Client: The target is a bacterial alanine racemase.

Target sequence: MNNTKISTSLSWIEVSRENILNNIRVIRKKIGPDIKIAAVVKANAYGHGYHEIAQILEDEQIEFLAVHSLEEAFILNEGGYSPELLIVGYVPYDQLNEAVESGFHLTVYNTDTIRQLEKLKTSKKAKIHLKLETGTNRQGIDEKELPSFIGLLKNTKKIDLIGASTHFANIEDTTDHSYAQSQLDRYKEILAEIENAGLEIPIKHTASSAASLLFSKTHYNMIRFGISLYGLWPSKETYLSYRLAGGENNLLTPALTWKTKVAQIKNVPKGSFIGYGCTYRTTADSKIAVLPLGYYDGYDRKLSNLGYVLIKGERAQVRGRICMDNIMVDVTNIPNVKIEDEVVLLGRQDGDVITAEQMASWAQTINYEIVARINPLLPRKII

Starting minibinder: SKYSAEEQLQFGKQALRNYRENGFDSYEDLIDAAWDDDDTLTYDEKKDKFMEVLLEVLDEEAK

Structure prediction before any mutation:
Amino acid sequence: MNNTKISTSLSWIEVSRENILNNIRVIRKKIGPDIKIAAVVKANAYGHGYHEIAQILEDEQIEFLAVHSLEEAFILNEGGYSPELLIVGYVPYDQLNEAVESGFHLTVYNTDTIRQLEKLKTSKKAKIHLKLETGTNRQGIDEKELPSFIGLLKNTKKIDLIGASTHFANIEDTTDHSYAQSQLDRYKEILAEIENAGLEIPIKHTASSAASLLFSKTHYNMIRFGISLYGLWPSKETYLSYRLAGGENNLLTPALTWKTKVAQIKNVPKGSFIGYGCTYRTTADSKIAVLPLGYYDGYDRKLSNLGYVLIKGERAQVRGRICMDNIMVDVTNIPNVKIEDEVVLLGRQDGDVITAEQMASWAQTINYEIVARINPLLPRKII
Amino acid sequence: SKYSAEEQLQFGKQALRNYRENGFDSYEDLIDAAWDDDDTLTYDEKKDKFMEVLLEVLDEEAK
């Protein structure tokens, strides 16, 4: 670990061990001891850090770390963590041998992938999960192709069928469950067809965060716990449904805090312009703090003139356009702000908080994008 | 928004009562009824504001 890099960084991410443990234990309590958890850690663990999250989860009865690509699987594999690795994305044919040799689980939805696995010269069996198309129309085995998959799998000695999955298109919109129910019915139908053909499916899994939290009938053998592992709700609809069912407002605890320091403080007279393009003009004599981070770091440029940060527990409005590596904030009415004072961009400071949902609202996006796009070069540290 | 914070809370309380009487499927109609004539908001903005107001009412009830 390079602590010198962390101590010289102008901006950094803190990840709460306690809050991650709360979130995983909350879902473990809800699903019980027998249902498996795949912790979804793709995209640098949704911006929280691959190794930081995997380390926190090591003793929490996690069966899989789920990633998007072989590259992510190797990053996590270097850490030697106890959970198995499940690649939910695409693996190119010329990389299949390496994935199988490494013992990774593969998600399969093309017959050609099975044929390529049959051609591998490795002595190891490929461990696969079939991804079934039930209505999302993203990745998935279509109904017309299912007999071909069954035929290939019945005749193989090189492939172990471990699981079958699907993904819901609209379960986060809890105002109408009919589409999610039709997907579930189709999933059951396909499972029956596979099993009637003599193939066993030890691990059936459909539920991501929303379904895991709200709909026990979707749990089957395993859940894929992603966004809510990090203490974030998949949608406002999901959170509202939880609350309407009697839930308290403190179930999940966001784990990410994004920090920087004040680099300069300037007195700026009334009538002065702030930033590129003169998009903000001061209405009074003002005190401006310059922060040494910008949109290169993942602080969305759309927050220009809209967002605020926390300094000394107080809100400091973003003034002017956000630059590649600087933002300016108004500290006129915040007493005793000094150079190198701690600034919270996302997370809690004293009695106030900036949420990923609030930032998403300013940026016209969702909380997933806010955290996932934080520059992976910024240091992450477990606190 | 065309409506004050207090007016929005009263709409939220009414909507929550209707939801409890009629089930989850009815609150989309309440969005339309509560903010129907506010042409400063898109439908998605109205839906989002409505959910915020309901959560605020639920937080008040928990006190």

Consultant: All structures and binding effects discussed here are computed, not measured.

Client: What does Y19I/D59E do to the starting binder?

Consultant: It is predicted to weaken binding. Originally, binder Tyr19 in helix 1 rests against target Leu244, and binder Asp59 in helix 3 forms a salt bridge with target Arg243. The candidate has no reliably modelled pose, so its contacts are unknown. Losing the ring or lengthening the acid could each be responsible. The start remains the template, meaning the best design so far, on which the next candidate is built.

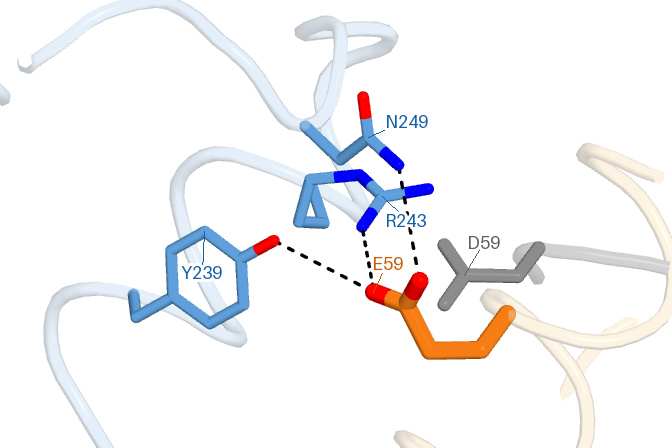
The D59E edit beside target Tyr239, Arg243 and Asn249, with the old side chain gray, the new one orange and target residues blue. Dashes in these pictures mark polar contacts in a single prediction; the text counts only contacts that most of the models share.

Client: How about Y19F/M51T?

Consultant: This pair is predicted to impair binding and is not kept. Binder Met51, in helix 3, lies across target Lys236, Glu237 and Leu240. Threonine is shorter and more polar, so it may cover that patch poorly, while phenylalanine removes the hydroxyl of binder Tyr19. The candidate's placement is uncertain, and neither edit can be blamed alone.

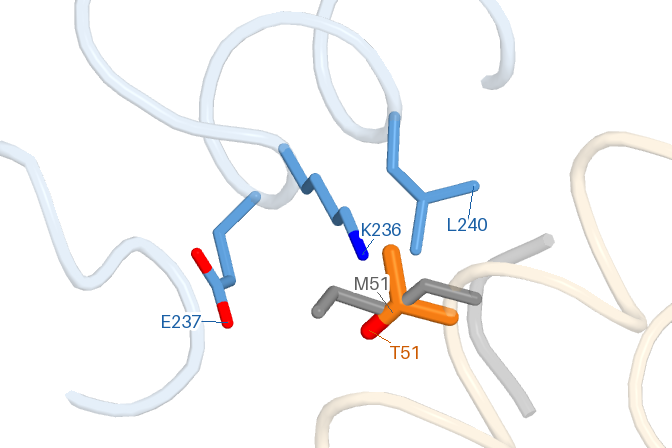
The M51T edit with target Lys236, Glu237 and Leu240.

Client: And L55F?

Consultant: Binding is predicted to weaken, so the template stands. Binder Leu55, in helix 3, nestles among target Tyr239, Leu240 and Arg243. Phenylalanine is also hydrophobic, but its rigid ring may be too bulky there. That is an inference, since no dependable pose emerges.

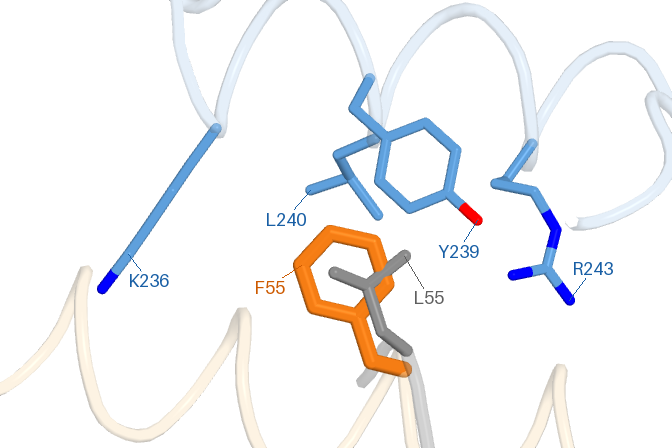
The L55F edit among target Lys236, Tyr239, Leu240 and Arg243.

Client: What happens with K47A?

Consultant: It is predicted to impair binding, and the lysine stays. From helix 3, binder Lys47 makes salt bridges with target Asp173 and Glu237 and lies against the latter. How the candidate sits is unclear, but alanine has neither the charge nor the reach to pair with those acids, which plausibly explains the loss.

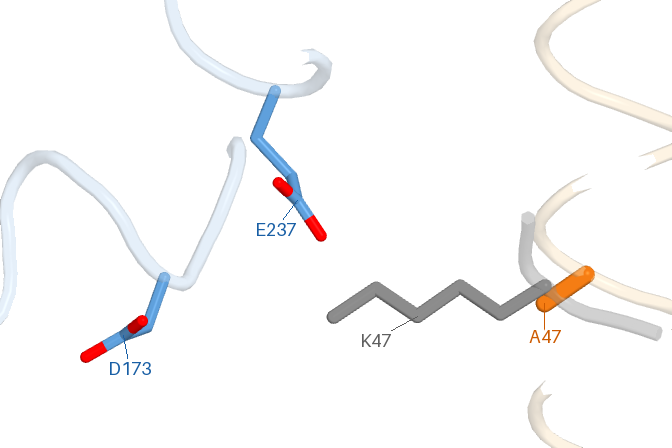
The K47A edit with target Asp173 and Glu237.

Client: What about E52D?

Consultant: This edit is predicted to improve binding. At this helix 3 position, both the old glutamate and the new aspartate form a salt bridge with target Lys236. Aspartate is one methylene shorter and may hold the charge in place with less flexibility, though the contact alone does not explain the gain. E52D enters the template.

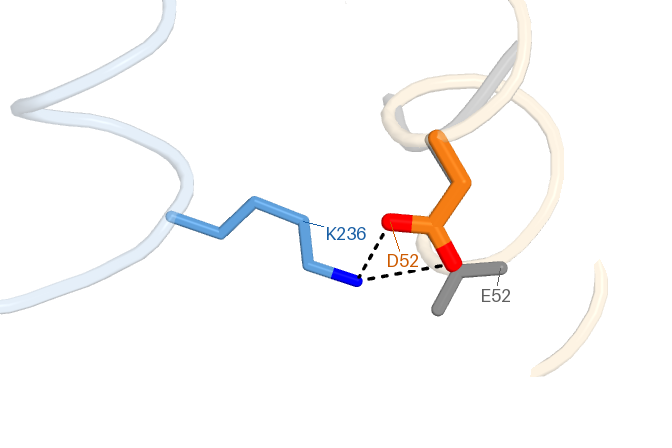
The E52D edit with target Lys236.

Client: How does E28F fare on that template?

Consultant: Predicted binding is about the same. Binder Glu28, in helix 2, touches target Thr175, as does the phenylalanine. Elsewhere, binder Phe24 gains contact with target Leu244, while binder Leu55 loses contact with target Lys236. These shifts may offset each other, and the edit is not carried forward.

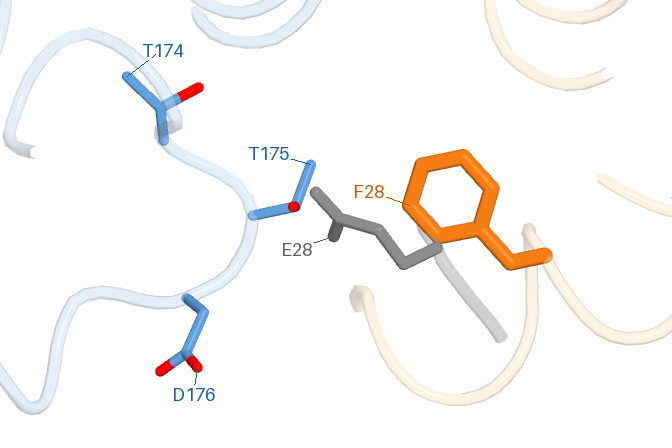
The E28F edit near target Thr174, Thr175 and Asp176.

Client: What does L58Q do?

Consultant: It is predicted to weaken binding greatly. Binder Leu58, in helix 3, leans against target Arg243 and shares a backbone hydrogen bond with it. Glutamine could in principle keep a backbone bond, so the likelier cost is the loss of nonpolar surface against the arginine's long side chain. The candidate cannot be placed with confidence, and leucine stays.

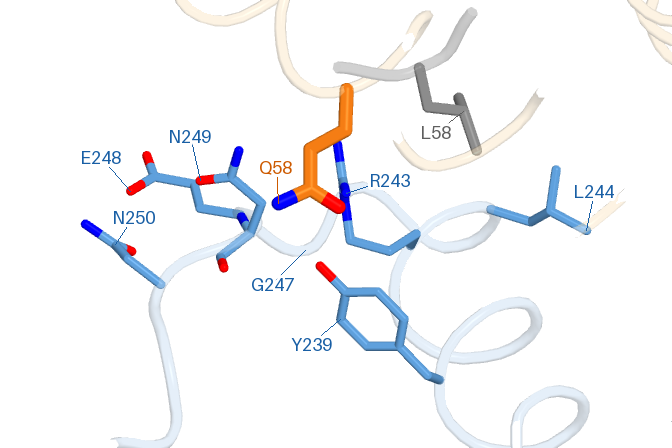
The L58Q edit laid onto the template's pose, with target Tyr239, Arg243 and Leu244.

Client: And D59Q/A62W?

Consultant: Together they are predicted to impair binding severely, and both are dropped. Glutamine removes the charge that binder Asp59 offers target Arg243. Binder Ala62, near the end of helix 3, has no stable target contact, and tryptophan adds considerable bulk there. Either could matter, and there is no trustworthy pose to help separate them.

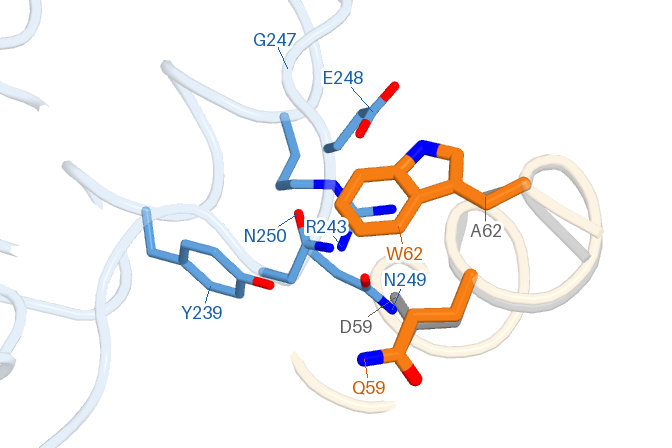
The D59Q/A62W edits laid onto the template's pose, near target Tyr239, Arg243, Glu248 and Asn249.

Client: What comes of F50A?

Consultant: It is predicted to strengthen binding greatly. Neither phenylalanine nor alanine at this helix 3 position makes lasting contact with the target, so the contacts do not explain the result. Alanine favors helices, and removing the ring might let the binder's helices settle differently, but that is conjecture. The template now carries F50A/E52D.

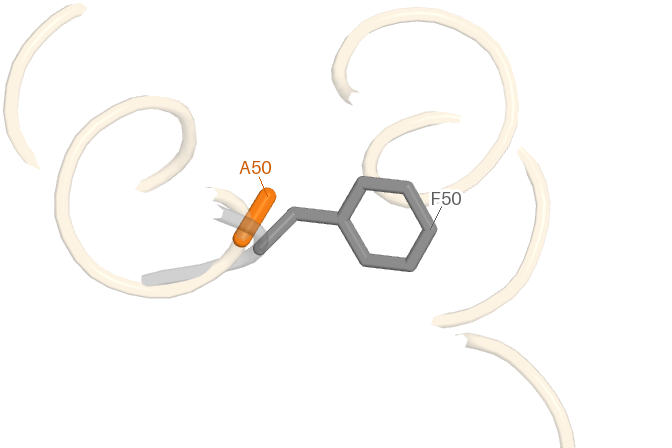
The F50A edit, with no target residue close enough to be drawn.

Client: How about L16F?

Consultant: Binding is predicted to weaken sharply, so the edit is left out. Binder Leu16, in helix 1, grazes target Leu244, whereas phenylalanine makes no consistent target contact. Binder Tyr19 also loses its contact with Leu244, although binder Tyr27 and Leu58 gain contacts with target Leu240 and Leu244, respectively. The larger ring may displace helix 1 at a cost those gains cannot repay.

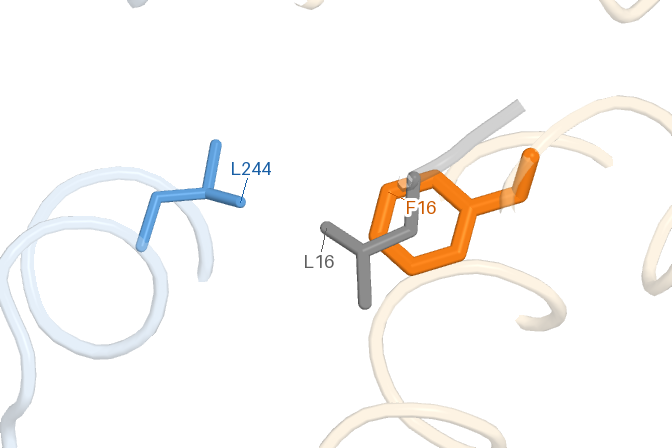
The L16F edit with target Leu244.

Client: And Y19L?

Consultant: That edit is predicted to impair binding. Leucine still meets target Leu244, as binder Tyr19 does, so simply keeping the contact seems insufficient. Tyrosine's shape or hydroxyl may matter. The earlier isoleucine and phenylalanine candidates fit that reading, although each carries another edit. The template keeps Tyr19.

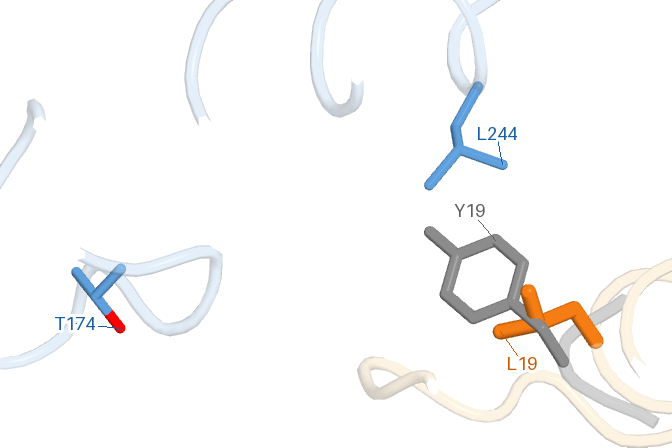
The Y19L edit with target Thr174 and Leu244.

Client: What is the effect of S26P/Y27V?

Consultant: The pair is predicted to improve binding. In helix 2, binder Ser26 only brushes target Leu240 and Leu244, while proline sits firmly against Leu244. Binder Tyr27 skims target Leu240, and valine makes similarly light contact with target Thr174 and Leu240. Proline may add nonpolar contact and steady the start of the helix, or the smaller valine may fit better. Neither is isolated, and both join the template.

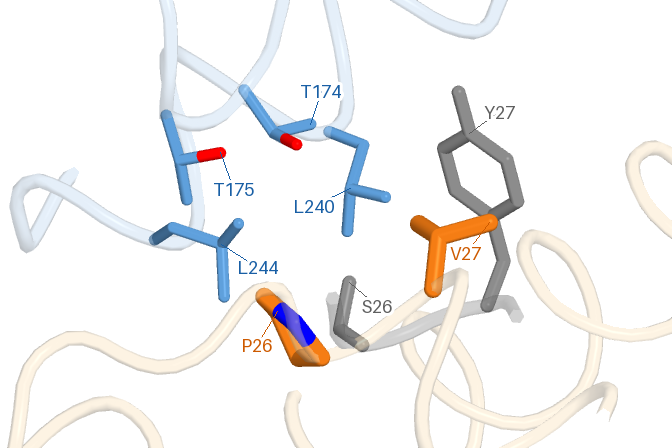
The S26P/Y27V edits with target Thr174, Thr175, Leu240 and Leu244.

Client: What about F24I?

Consultant: It is predicted to leave binding essentially unchanged. Binder Phe24 sits in a loop with no persistent target contact, and isoleucine makes none either, which fits a neutral result. The template stays as it is.

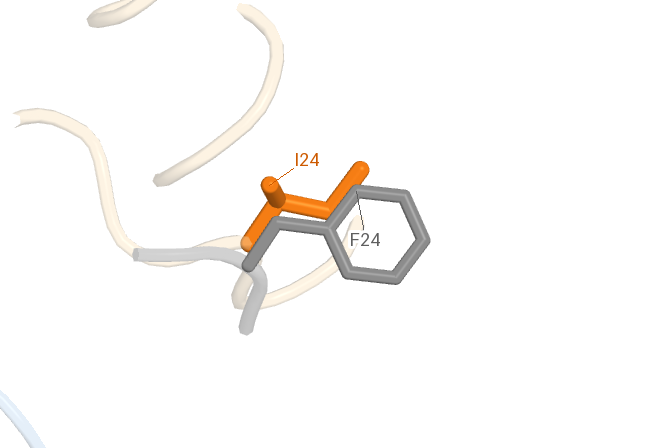
The F24I edit, with no target residue near enough to be shown.

Client: Which design is best overall?

Consultant: The one carrying S26P/Y27V/F50A/E52D, a combination predicted to strengthen binding greatly over the start.

Final sequence: SKYSAEEQLQFGKQALRNYRENGFDPVEDLIDAAWDDDDTLTYDEKKDKAMDVLLEVLDEEAK

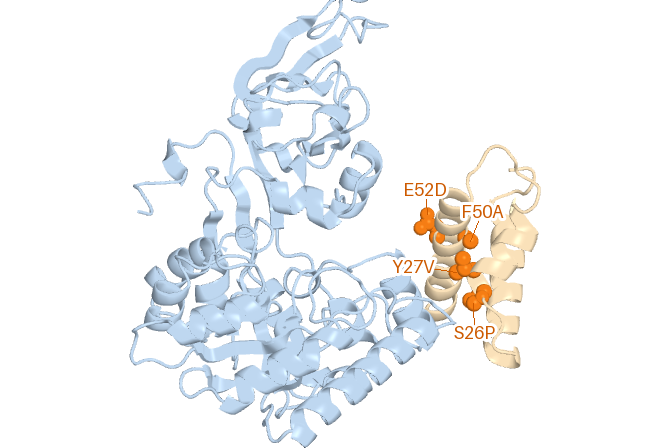
The whole final complex, with the target pale blue, the binder pale orange and side chains that differ from the start as orange spheres.

Client: So what does this target want from a binder?

Consultant: The predictions favor a helix with a nonpolar strip bordered by complementary charges. Binder Met51, Leu54 and Leu55 gather around target Leu240, and binder Leu58 lies against target Arg243. For salt bridges, they favor a positive Lys47 facing target Glu237, acidic Asp48 and Asp52 facing target Lys236, and Asp59 facing target Arg243. Aspartate is preferred to glutamate at position 52.

Beyond that helix, binder Tyr19 and Pro26 cover target Leu244, and binder Asp25 touches target Thr175. The predictions favor Pro26 together with Val27, and a small alanine at position 50, despite its lack of steady contact. They disfavor phenylalanine at binder positions 16 and 55, leucine at 19, polar glutamine at 58, and trimming Lys47 to alanine.